# An antibody Fv against a DUF3253 protein

Let's begin with the surface our binder covers. It belongs to a DUF3253 domain-containing protein from Comamonadaceae, and consists mostly of loops, with a short stretch of helix. The structures and binding effects we discuss all come from computational prediction, and none is measured.

Here is the target: MKRKATRTARQLQQILVERIEAQPDWNGEPTDVHLGGVRWLDGGPSGPTWTVPIMRSRDQHSSSVARVIRQAQGEFDLEED

And here is the starting Fv: VH: QVQLVQSGAEVKKPGASVKVSCKASGYTFTDDFINWVRQATGQGLEWMGWINQSSNGAGYAQKFQGRVTMTRNTSISTAYMELSSLRSEDTAVYYCAREPLYDYEDPNGYWGQGTTVTVSS VL: QSVLTQPPSVSAAPGQKVTISCSGSSSDIDFYGVSWYQQLPGTAPKLLIYDNNKRPSGIPDRFSGSKSGTSATLGITGLQTGDEADYYCGTLGSNSPNEYVFGGGTKLTVL

Modelled complex:
Amino acid sequence: MKRKATRTARQLQQILVERIEAQPDWNGEPTDVHLGGVRWLDGGPSGPTWTVPIMRSRDQHSSSVARVIRQAQGEFDLEED
Amino acid sequence: QVQLVQSGAEVKKPGASVKVSCKASGYTFTDDFINWVRQATGQGLEWMGWINQSSNGAGYAQKFQGRVTMTRNTSISTAYMELSSLRSEDTAVYYCAREPLYDYEDPNGYWGQGTTVTVSS
Amino acid sequence: QSVLTQPPSVSAAPGQKVTISCSGSSSDIDFYGVSWYQQLPGTAPKLLIYDNNKRPSGIPDRFSGSKSGTSATLGITGLQTGDEADYYCGTLGSNSPNEYVFGGGTKLTVL
């Protein structure tokens, strides 16, 4: 079975910023997805091990941002210290 | 207006469990993290954990790992915190709180009113 | 283990300025944004400052926040007797599995 790669919180934030701002339909503004911080989750065997808070004031829940987060959650686990 | 309303006070015996509810109104519940924070009389704030409303995933403080479960029911905009194997040290006011996020307009909607849990034999 | 240290108490006269410090024992406070909370006697905490220096709508600008290195500061000018409260800093720890951390709290007395 393939195991997910692990990444630090800083690496995950950079991955999310890069992928969101590279989306073809992105609005050209710098994303602030990382401001709420990468959060550890005890999601069980099939759930994600991390997420970021959802930004509710602007750009919240754009389909592109949500998709990037979900895809990265499937690729990476948060590295334990 | 944004509001978090918690369930009423509870009196429990050692070894029992308590489940506190936190009902949200005035915003989209599924867009939020709910934190649970407690405060014993005359003491500071103690973070217990968070639940992510959209994924139903939770993160718990190591101190409570194994004793606490945080859940939610999005159809009634309600989060829950259940603490088991209660001891007298668990006597406290328990708060639910929304995360402070960018561009919030209402400073009075981030915390519930608190739920007093008293554990005594 | 992340620890946020605040002075246990501060005091100043009405109309004066006070600052409340919040310092970390590690570089964790430098990594994520710092929030400040006011707790009036007998009430739930209230958000005053988020992301180091931002105010929610409805919080007057006599409340200010700043952060430098591993230290954050809440500033309150034009002190009023209604400002007597406990003040807490808080931030997200950066070590995994991470936890939110509150400072121990500072009791403000307006003399």

HC and LC mark the binder's heavy and light chains, numbered sequentially rather than by an antibody scheme. Each mutant is built on, and compared with, the best design so far, which we call the template.

## Around the target's V38 to D42 loop

We start with HC A58L + LC N98L, which is predicted to be severely damaging. In the template, HC A58 makes a backbone hydrogen bond with target D42, and LC N98 bonds to the backbone of target V38 and W40. The mutant cannot be placed reliably, and we cannot apportion the blame.

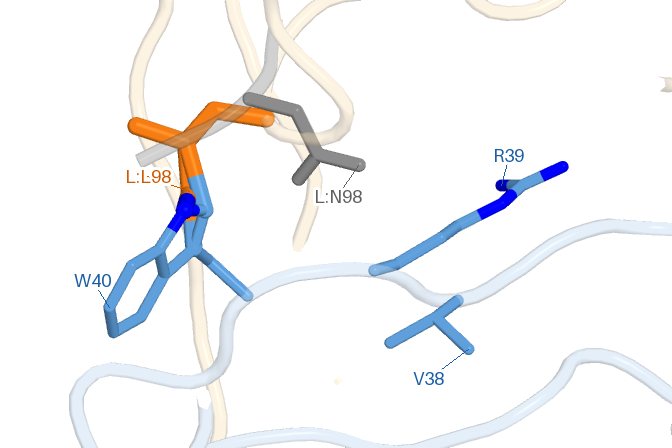
LC N98L beside target V38, R39 and W40, with the old side chain gray, the new one orange and the target blue. These views use one predicted model apiece and draw its polar contacts as dashes; the description keeps to bonds found in a majority of the models.

LC N98M, on its own, scores far below the template, again without a trustworthy pose. Methionine lacks asparagine's amide, so the likely cost is those hydrogen bonds to the target backbone.

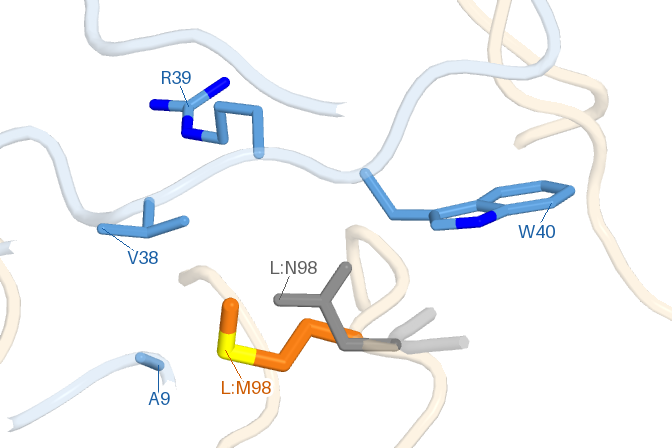
LC N98M with target A9, V38, R39 and W40.

HC W50R is predicted to be strongly deleterious. The tryptophan lies against target R39 and hydrogen-bonds to the backbone of target W40. No convincing complex emerges, but arginine would presumably replace an aromatic platform for R39 with a repelling charge.

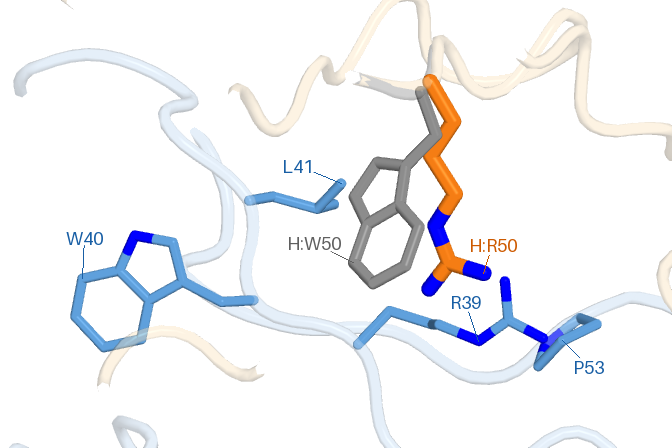
HC W50R, laid onto the template's pose, near target R39 and W40.

## The light-chain rim

LC N95K is predicted to be neutral. The asparagine only grazes target D81, whereas lysine packs against it. Even with opposite charges, the closer contact brings no evident gain, so we keep the template.

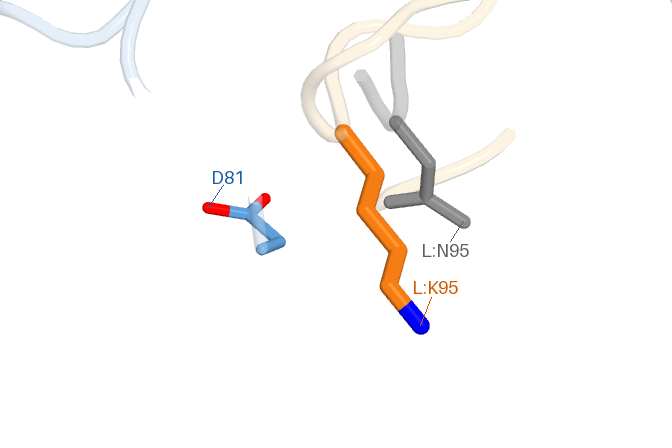
LC N95K next to target D81.

LC Y32F scores below the template. The ring still rests on target G37, but without the hydroxyl, hydrogen bonds to target Q13 and the V38 backbone disappear. LC N98 also loses its bond to target W40. New packing of HC L101 on target M55 apparently cannot compensate.

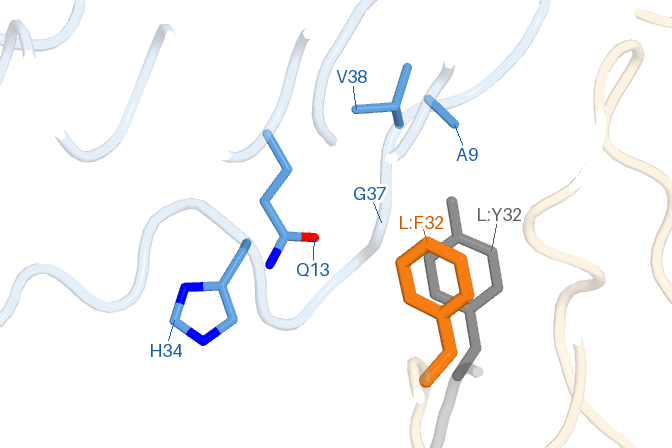
LC Y32F among target Q13, G37 and V38.

## The edge of CDR-H2

HC S55I is predicted to be advantageous. Where serine merely brushes target L41, isoleucine packs against target P48 and T51. A branched hydrocarbon plausibly suits the proline ring and threonine methyl group. This mutant becomes the template.

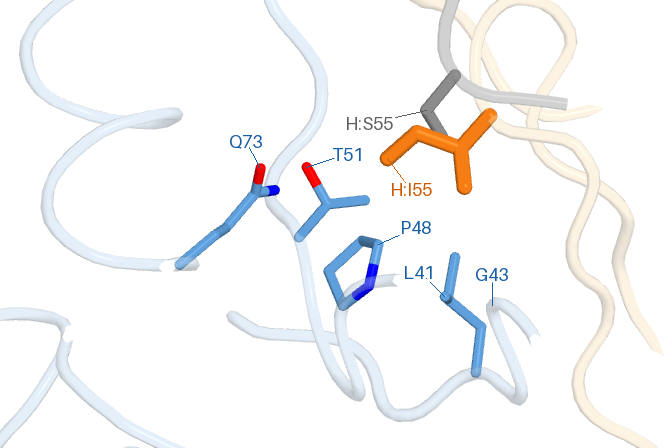
HC S55I with target L41, P48 and T51.

## The CDR3 loops and their neighbours

For LC P97T, the prediction is damaging. Proline sits against target W40, while threonine hardly reaches it. Hydrogen bonds also go, from LC S96 to the backbone of target E79 and D81, and from LC N98 to target W40. Proline's rigidity may help hold this loop in shape.

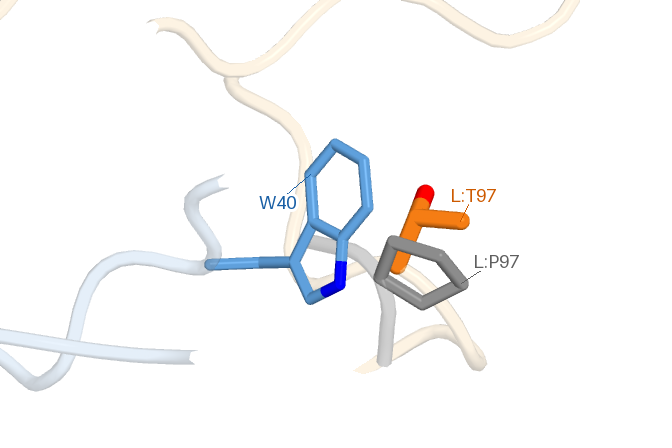
LC P97T beside target W40.

LC N98M, now on the template carrying HC I55, is predicted to be highly deleterious. This time we have a pose: methionine touches target A9 and V38 in place of asparagine's hydrogen bonds. LC P97 leaves target W40, and LC S96 loses its backbone bond with target D81. Nonpolar contact seems a poor substitute here.

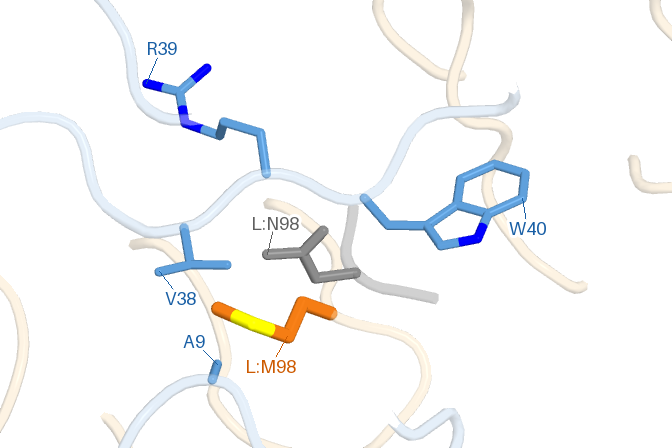
LC N98M amid target A9, V38, R39 and W40.

HC P100M + HC Y102H is predicted to be tolerated, scoring about level, and is not kept. Neither residue at HC 100 steadily contacts the target. Histidine retains tyrosine's packing on target M55 but loses target L35, suggesting that the L35 contact is dispensable.

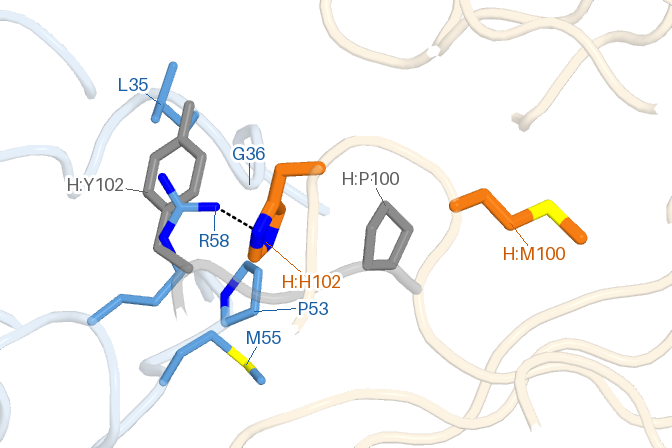
HC P100M + HC Y102H near target L35 and M55, with the old binder laid onto the new pose.

LC G33S + LC E99R scores above the template. Neither original residue has a steady contact. Now the serine skims target L35, and the arginine packs against target W40, perhaps because an indole ring welcomes a cation. HC Q65 gains a hydrogen bond to target D42, LC N98 switches to a backbone-to-backbone bond with target W40, and LC S96 loses its backbone bond with target D81. We cannot credit either mutation alone, and both go forward.

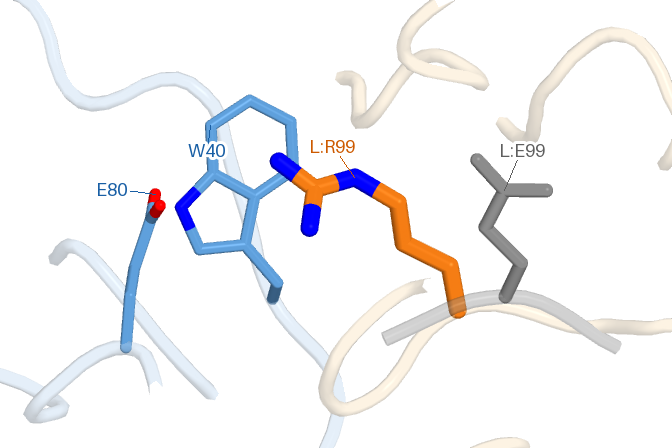
LC E99R with target W40 and E80.

## The heavy-chain face and adjoining CDR-L3

HC G59M is predicted to be very damaging. Glycine lies lightly against target W40, L41 and D42. Methionine packs on W40, but LC R99 loses its packing there, LC N98 its backbone bond, and HC Q65 its bond to target D42. The added bulk probably crowds these neighbours out.

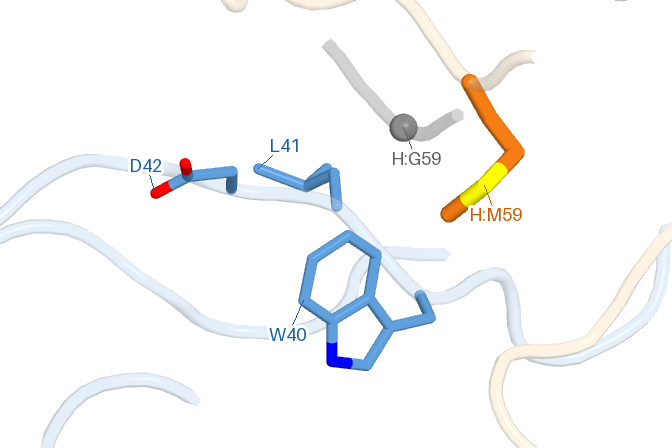
HC G59M beside target W40, L41 and D42.

HC D31W + HC E99M scores far below the template and yields no dependable pose. In the template, HC D31 only just meets target I54 and R56, while HC E99 forms a salt bridge with target R39. Removing that charge pair is a plausible cause, though the bulky tryptophan may contribute.

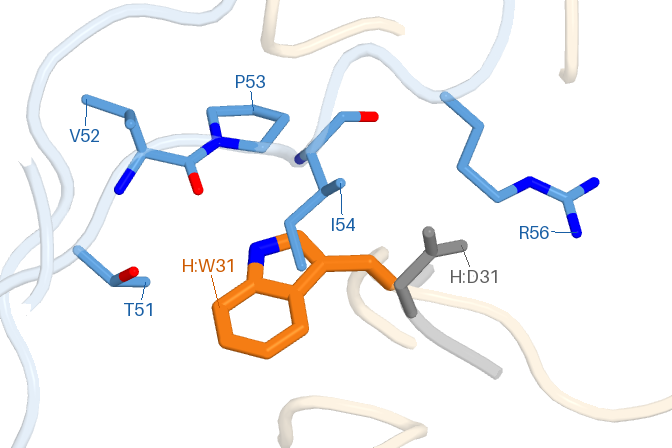
HC D31W, laid onto the template's pose, near target I54 and R56.

With HC Y102S, the predicted effect is neutral, and the template stays. Here tyrosine packs against target L35 and G36, whereas serine makes only a glancing contact with target M55. The aromatic ring appears to add little.

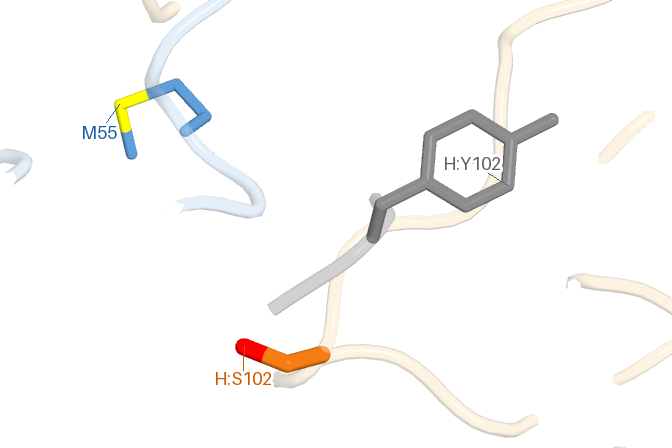
HC Y102S near target M55, with the old binder laid onto the new pose.

HC Y104D is predicted to be beneficial and joins the template. Tyrosine scarcely touches target S57, and aspartate has no steady partner, so direct contacts don't explain the gain. However, HC Y102 acquires a backbone-to-backbone hydrogen bond with target M55, hinting that the loop settles differently.

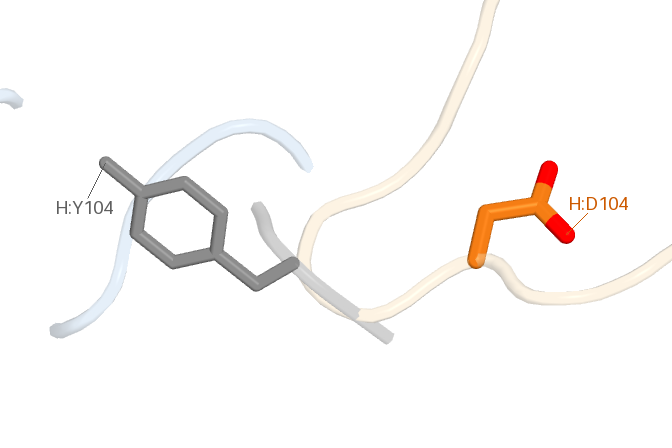
HC Y104D, with the old binder laid onto the new pose and no target residue close enough to draw.

## Facing target R39 and D42

HC F33W + LC L92D scores far below the template. Tryptophan keeps phenylalanine's contacts with target R39, T51 and P53 and adds L41. Aspartate trades leucine's packing on target G37 for a salt bridge with R39. Yet LC N98 loses its hydrogen bonds to target V38 and W40, and its packing on V38, which may outweigh both additions.

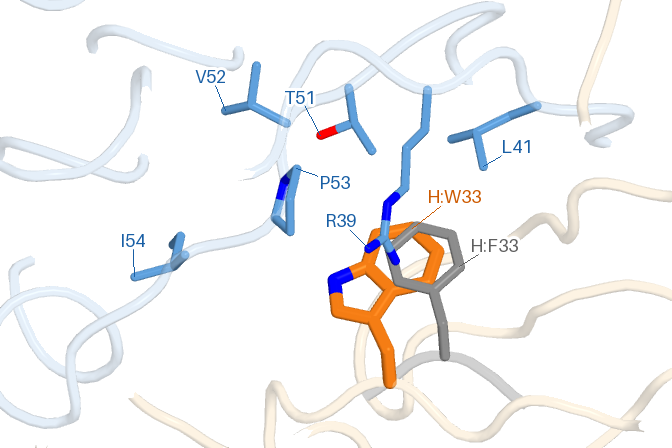
HC F33W among target R39, L41, T51 and P53.

HC F33V + HC G59W is predicted to be severely deleterious, with no reliable placement on the target. Valine would offer less surface to target R39, T51 and P53, and tryptophan may crowd target W40 to D42, as methionine seems to. Either could be responsible.

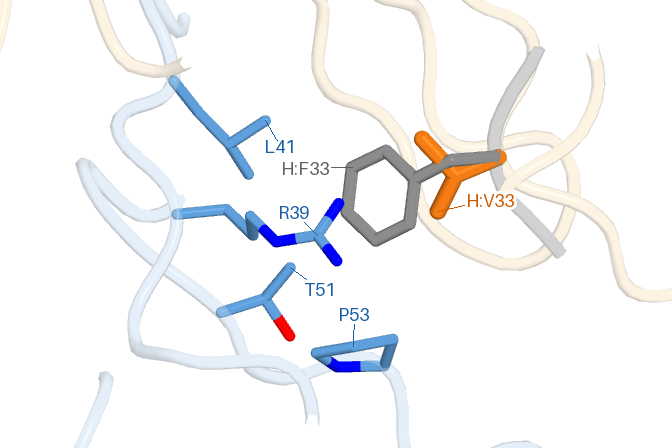
HC F33V, laid onto the template's pose, near target R39, T51 and P53.

The prediction for HC E99Y + HC D103T is strongly damaging. Tyrosine packs against target R39 but cannot make glutamate's salt bridge, and HC 103 has no steady contact either way. HC Y60 and HC Y102 lose backbone bonds to target D42 and M55 respectively, although HC I55 gains contact with target P48. The missing salt bridge is our leading suspect, but this pair doesn't isolate it.

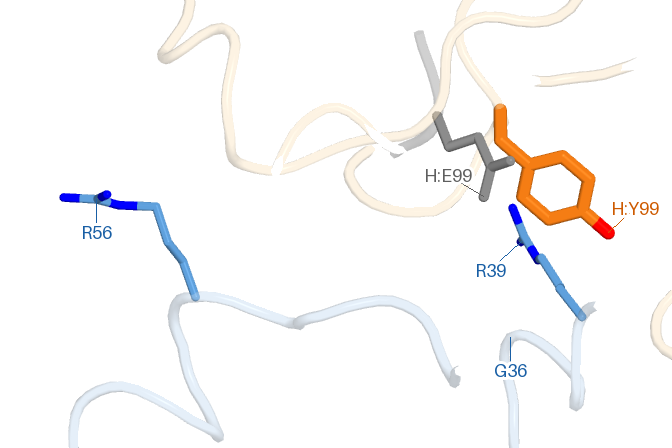
HC E99Y with target G36, R39 and R56.

HC A58T scores below the template. Its backbone bond with target D42 survives, but HC Y60 loses its packing and hydrogen bond there, and HC Y102 loses its bond with target M55. The branched side chain may shift how the heavy chain sits.

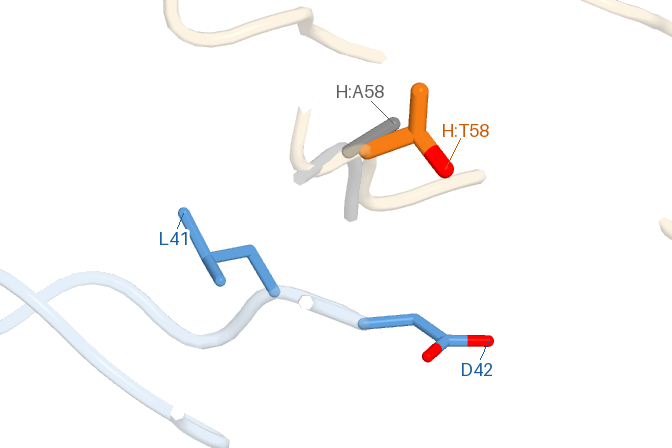
HC A58T beside target L41 and D42.

## The whole interface

The best design carries HC S55I + HC Y104D + LC G33S + LC E99R. It scores far above the start, and its predicted interface is moderately confident.

Its sequence is: VH: QVQLVQSGAEVKKPGASVKVSCKASGYTFTDDFINWVRQATGQGLEWMGWINQSINGAGYAQKFQGRVTMTRNTSISTAYMELSSLRSEDTAVYYCAREPLYDDEDPNGYWGQGTTVTVSS VL: QSVLTQPPSVSAAPGQKVTISCSGSSSDIDFYSVSWYQQLPGTAPKLLIYDNNKRPSGIPDRFSGSKSGTSATLGITGLQTGDEADYYCGTLGSNSPNRYVFGGGTKLTVL

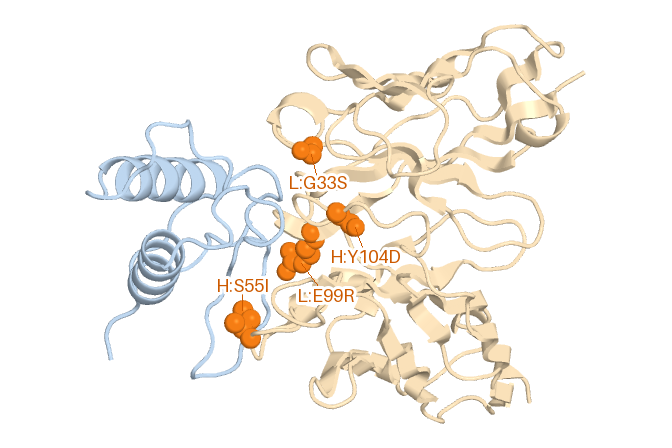
The final complex, with the target pale blue, the binder pale orange and the mutated side chains as orange spheres.

So what does this target want? At the centre, the predictions favor surrounding target R39 with the aromatic HC F33 and HC W50 and the acidic HC E99. They also favor hydrogen bonds to the neighbouring target loop, from asparagine at LC 98 to V38 and W40, and from the backbones of HC A58 and HC Y60 to D42. Small residues suit HC 58 and 59, proline suits LC 97, and tyrosine is preferred to phenylalanine at LC 32.

Around that centre, the predictions favor hydrophobic isoleucine at HC 55, aspartate at HC 104, and arginine at LC 99 against target W40, tested only together with serine at LC 33. LC 95 and HC 102 tolerate the replacements tried.

They argue against adding bulk beside target W40 to D42, putting a positive charge at HC 50, or exchanging central polar contacts for nonpolar packing. In these models, a new contact tends to pay only when the binder keeps its hold on the target's central loop.